# Tuning an antibody Fv against an arginine-rich helical surface

The surface this antibody Fv covered was a mostly helical patch on the tetracyclin repressor SlmA-like C-terminal domain-containing protein. Arginines dominated it, with an exposed isoleucine, small polar side chains and a couple of glutamates alongside.

Target sequence: MTTAAAELETEVRRLRIRIISLTTAQLDEAAPPAASRRAAIREALTEFSQVGSEARPVPELADQNLADQVVVLLEHGLRSARTLPEPDRENRIDTLTEAAVRLRRTLA

Starting Fv: VH: QITLKESGPTLVKPTQTLTLTCTVSGFSLTDDEVHWIRQPPGKALEWLGVIDHGGYKVYNAAFMSRLTITKDNSKNQVVLTMNNMDPVDTATYYCARITRGGSVFDYWGQGTLVTVSS VL: DIQMTQSPSSLSASVGDRVTITCKASQDISDLLAWYQQKPGKAPKLLIYDASNRFTGVPDRFSGSGYGTDFTFTISSLQPEDIATYFCQQYVDDPYTFGQGTKLEIK

The structures and outcomes here were computed rather than measured, so read every effect on binding as a prediction. Each step was compared with the incumbent, the best design up to that point. Binder residues are labelled heavy or light and numbered sequentially along each chain, not by an antibody scheme.

## Step 1: light L32F

Light Leu32, in CDR-L1, rested against target Arg13 and Arg14 and was swapped for phenylalanine. This was predicted to be harmless but no advance, so the starting design stayed.

The ring also reached target Thr10 and Ile17, while salt bridges from heavy Asp52 to target Arg105 and from light Asp50 to target Arg13 disappeared. Gains and losses may have cancelled.

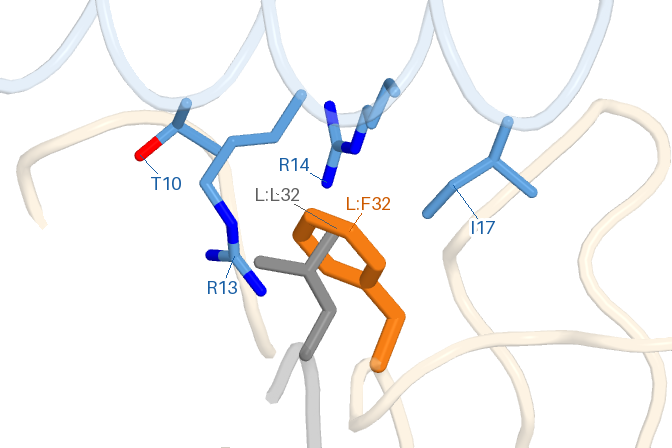
Light L32F, with the old side chain in gray, the new one in orange, and target Thr10, Arg13, Arg14 and Ile17 in blue. Throughout, dashed lines are the polar contacts of just the one model drawn; the description keeps to bonds found in a majority of the models.

## Step 2: heavy V58D + light D93Y

Heavy Val58 in CDR-H2, which lay against target Arg105, became aspartate. Light Asp93 in CDR-L3, salt-bridged to target Arg18, became tyrosine. The predicted effect was neutral, and neither swap was kept.

Light Tyr93 leaned on target Arg18, heavy Asp58 found no lasting partner, and light Asp94 lost its bridge to target Arg104. A level result for a pair can hide one swap offsetting the other.

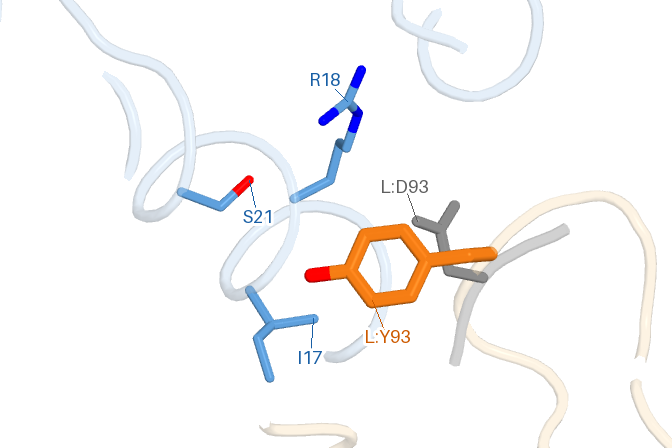
Light D93Y beside target Ile17, Arg18 and Ser21.

## Step 3: heavy G101D + light L32F

Aspartate replaced heavy Gly101 in CDR-H3, whose backbone hydrogen-bonded to target Glu7, and phenylalanine again replaced light Leu32 next to target Arg13 and Arg14. The pair was predicted to be harmful and was dropped.

The variant could not be placed reliably on the target. Since light L32F alone had been tolerated, suspicion fell on heavy Asp101, which may have brought a negative charge too close to target Glu7.

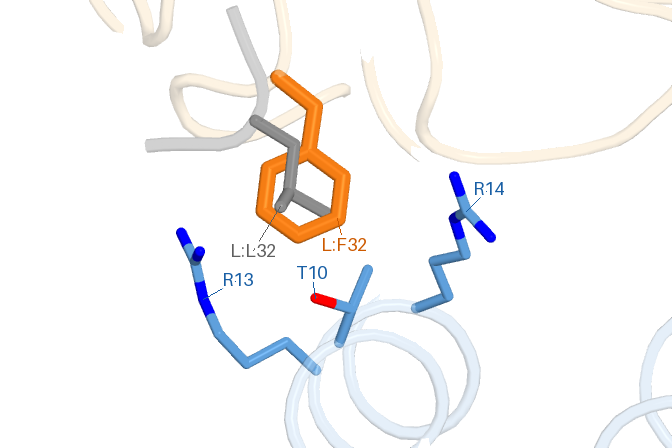
Light L32F with target Thr10, Arg13 and Arg14.

## Step 4: light D93F

Light Asp93, the salt-bridge partner of target Arg18, was changed to phenylalanine. The predicted effect was positive, and this variant became the incumbent.

The ring settled against target Ile17 and Arg18. Arginine offers an aliphatic stalk and a flat guanidinium group as well as a charge, so covering it and the neighbouring isoleucine was plausibly worth more than an exposed ion pair. Tyrosine in step 2 might have offered something similar, but it was never tried alone.

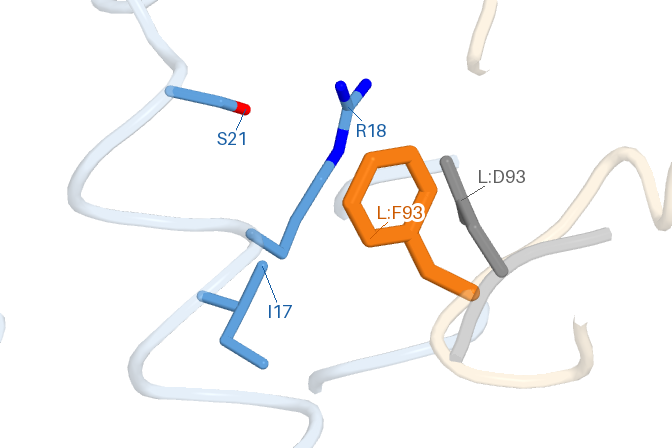
Light D93F next to target Ile17, Arg18 and Ser21.

## Step 5: heavy G101S

Serine took the place of heavy Gly101, with its backbone hydrogen bond to target Glu7. The swap was predicted to be harmless, and the incumbent held.

The backbone now bonded to target Thr10, apparently an even trade. Glycine was therefore not essential here, which fitted the idea that charge had been the trouble in step 3.

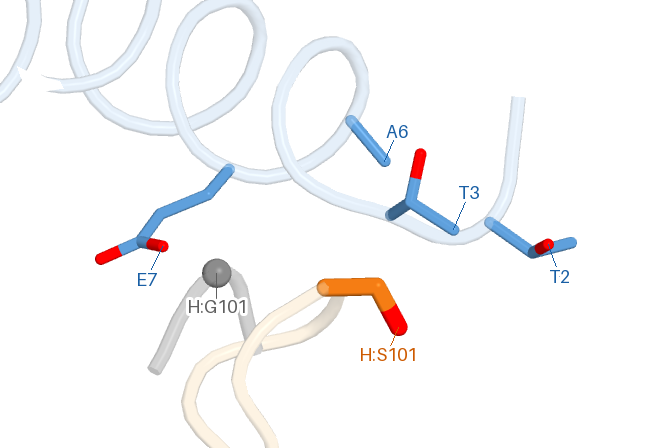
Heavy G101S near target Thr2, Thr3, Ala6 and Glu7, with the old binder overlaid on the new pose.

## Step 6: heavy R100I

In the incumbent, heavy Arg100 of CDR-H3 formed a salt bridge with target Glu98. Swapping it for isoleucine made no appreciable difference to predicted binding, and arginine stayed.

The isoleucine only grazed target Thr3. Hydrogen bonds from heavy His53 to target Glu98 and from heavy Gly101 to target Glu7 also went, suggesting that these links to the target's glutamates contributed little.

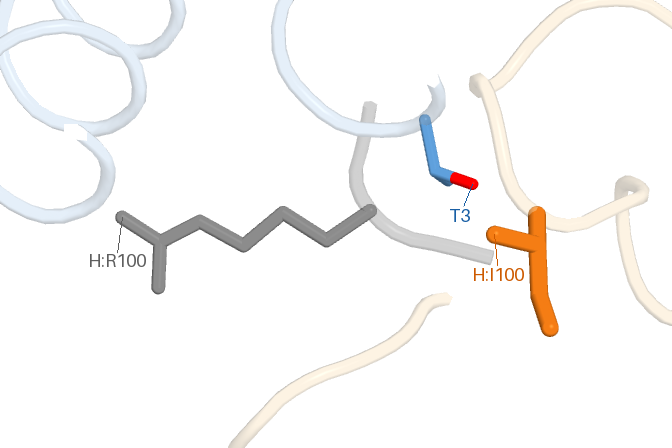
Heavy R100I and target Thr3, with the old binder overlaid on the new pose.

## Step 7: heavy Y56E

Heavy Tyr56 in CDR-H2, which sat against target Arg105, became glutamate. The predicted effect was negligible, so the swap was not carried forward.

The glutamate made no persistent contact, and heavy His53 and Arg100 both let go of target Glu98. Simply putting an acid near an arginine did not guarantee a salt bridge.

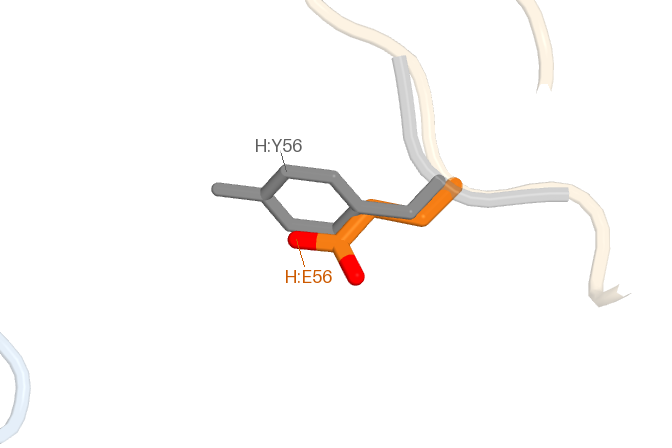
Heavy Y56E, with the old binder overlaid on the new pose and no target residue near enough to draw.

## Step 8: light S30D

Light Ser30 in CDR-L1, which only brushed target Arg13 and Ile17, was swapped for aspartate. Predicted to be harmless and no more, it left the incumbent in place.

The aspartate bridged to target Arg13 and lay against target Ile17. Light Val92 gained a backbone hydrogen bond to target Arg14, while heavy Gly101 lost its bond to target Glu7. The richer contacts did not explain the flat result.

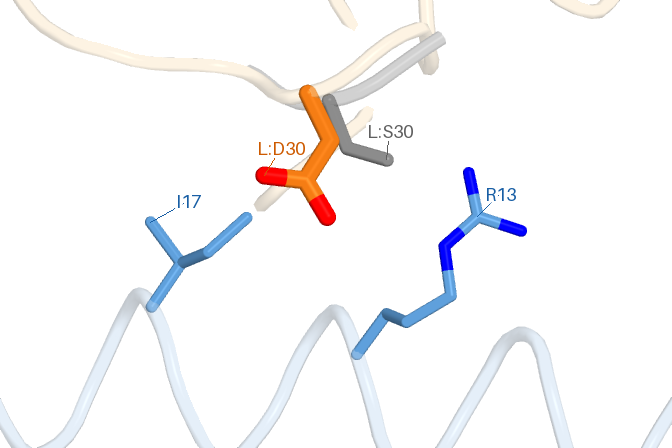
Light S30D beside target Arg13 and Ile17.

## Step 9: heavy E33Q

Heavy Glu33 in CDR-H1, salt-bridged to target Arg105, became glutamine. The predicted effect was strongly negative, and the swap was rejected.

No dependable binding arrangement emerged. Glutamine keeps nearly the shape of glutamate without the charge, so this was good evidence that the charge pairing helped anchor the modelled complex.

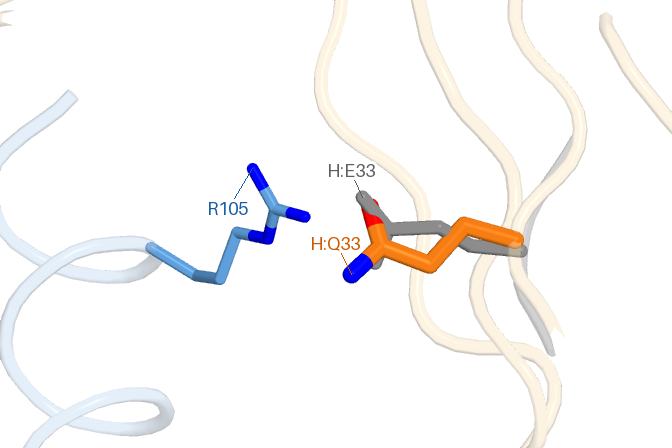
Heavy E33Q and target Arg105, with the variant overlaid on the earlier design's pose.

## Step 10: heavy S103D + light Y96F

Heavy Ser103 in CDR-H3, in faint contact with target Thr10 and Arg14, became aspartate. Light Tyr96 in CDR-L3, which skimmed target Arg14, Arg104 and Arg105, became phenylalanine. Together they were predicted to be very harmful, and both were discarded.

The Fv's position became uncertain. Burying a new charge or deleting a hydroxyl could each have upset the polar surroundings of target Arg14, but neither swap was tested alone.

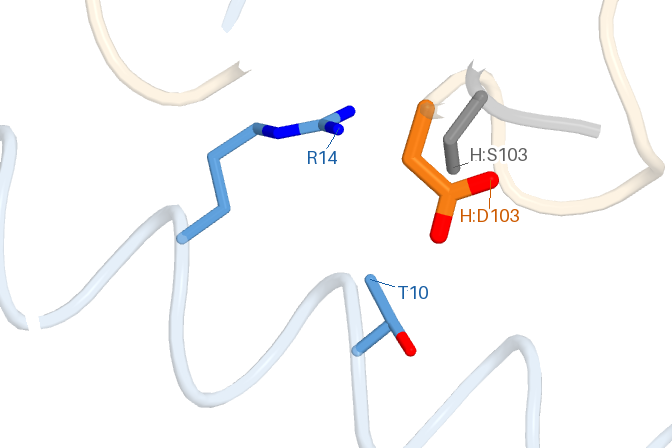
Heavy S103D with target Thr10 and Arg14.

## Step 11: light L32F

Light Leu32, now only loosely touching target Thr10, Arg13 and Arg14, was again swapped for phenylalanine. This time the swap was predicted to be helpful, and it joined light D93F in the incumbent.

The ring pressed against target Thr10, Arg13, Arg14 and Ile17, although heavy Gly101 lost its bond to target Glu7. The only sequence difference from step 1 was light Phe93. Perhaps that ring had shifted the fit, leaving slack that a larger side chain could take up.

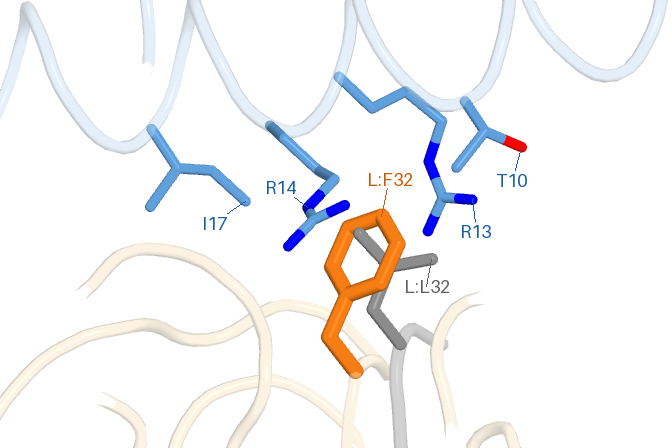
Light L32F among target Thr10, Arg13, Arg14 and Ile17.

## Step 12: light S30Y + light Y91Q

Tyrosine replaced light Ser30, by now hydrogen-bonded to target Arg13. Glutamine replaced light Tyr91 in CDR-L3, whose backbone bonded to target Arg14. A large negative effect was predicted, and the incumbent stood.

There was no trustworthy pose to inspect. The new tyrosine may have crowded the interface, or losing the old one may have loosened CDR-L3, since a side chain can support a backbone contact. The blame could not be divided.

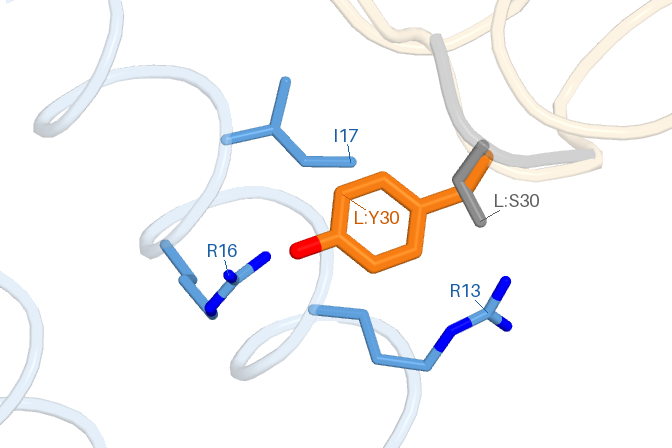
Light S30Y near target Arg13, Arg16 and Ile17, with the variant overlaid on the earlier design's pose.

## Step 13: heavy T99R + light D94E

Heavy Thr99 in CDR-H3, which had no stable target contact, became arginine. Light Asp94 in CDR-L3, salt-bridged to target Arg104, became glutamate. The predicted effect was strongly positive, and both swaps entered the incumbent.

Light Glu94 bridged to both target Arg104 and Arg105 and lay along the latter, which lost its bridge to heavy Asp52 and its packing with heavy Tyr56. Heavy Arg99 just reached target Thr2. Glutamate's extra methylene offered a tempting explanation, but the gain could be credited only to the pair.

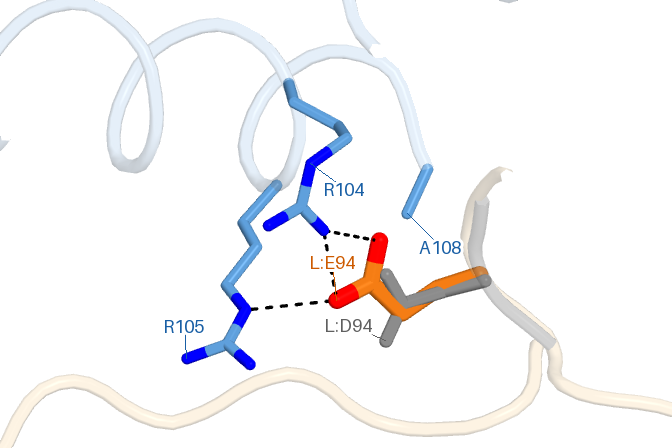
Light D94E with target Arg104, Arg105 and Ala108.

## Step 14: light F93E

Light Phe93, now nestled against target Ile17, Arg18, Ser21 and Arg104, was swapped for glutamate. This was predicted to be severely harmful, so phenylalanine remained.

The glutamate touched and salt-bridged target Arg18 but gave up the ring's other contacts. Heavy Asp52 and Tyr56 re-engaged target Arg105 without making up the loss. As in step 4, broad packing seemed to matter more here than charge pairing.

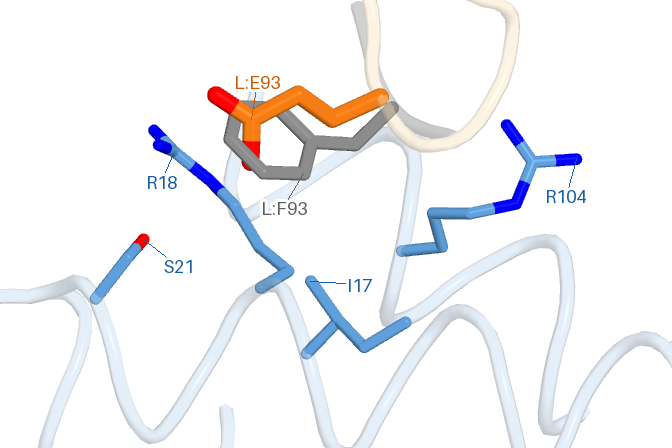
Light F93E among target Ile17, Arg18, Ser21 and Arg104.

## Step 15: heavy D52G

Heavy Asp52 in CDR-H2, in marginal contact with target Arg105, was cut back to glycine. The swap was predicted to be harmless but brought no gain and was not kept.

Glycine's contact was equally marginal. With heavy Glu33 and light Glu94 already holding that arginine, another acid was probably redundant.

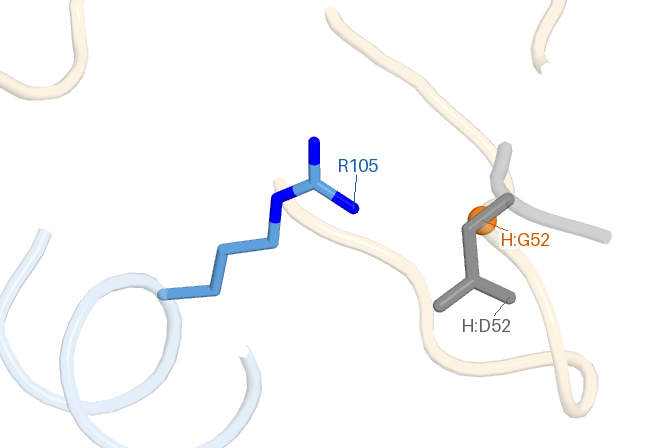
Heavy D52G beside target Arg105.

## Heavy T99R + light L32F + light D93F + light D94E

The best design overall came from step 13 and was predicted to bind far better than the start, with a confidently modelled interface.

Final Fv: VH: QITLKESGPTLVKPTQTLTLTCTVSGFSLTDDEVHWIRQPPGKALEWLGVIDHGGYKVYNAAFMSRLTITKDNSKNQVVLTMNNMDPVDTATYYCARIRRGGSVFDYWGQGTLVTVSS VL: DIQMTQSPSSLSASVGDRVTITCKASQDISDFLAWYQQKPGKAPKLLIYDASNRFTGVPDRFSGSGYGTDFTFTISSLQPEDIATYFCQQYVFEPYTFGQGTKLEIK

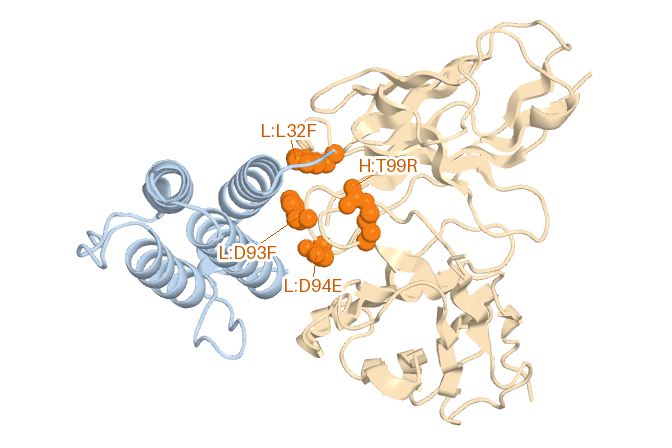
The whole final complex, with the target in pale blue, the binder in pale orange, and side chains that differ from the start as orange spheres.

## What the target wanted

The predictions favored phenylalanine at light positions 32 and 93, covering target Ile17 and the surrounding arginines, although light Phe32 helped only once light Phe93 was present. They also favored an acid at heavy position 33 facing target Arg105, and light Glu94 spanning target Arg104 and Arg105, tested only alongside heavy Arg99.

In the final model, heavy Ser103, light Tyr96 and the backbones of light Tyr91 and Val92 hydrogen-bonded to target Arg14, while light Ser30 and Asp31 held target Arg13. Heavy positions 52, 56 and 100 tolerated the swaps tried.

The predictions argued against neutralizing heavy Glu33, putting an acid at light position 93 or probably heavy position 101, and making either paired swap that disturbed the hydrogen-bonding partners of target Arg14. Despite all its arginines, this surface favored acids only at particular spots, with aromatic packing elsewhere.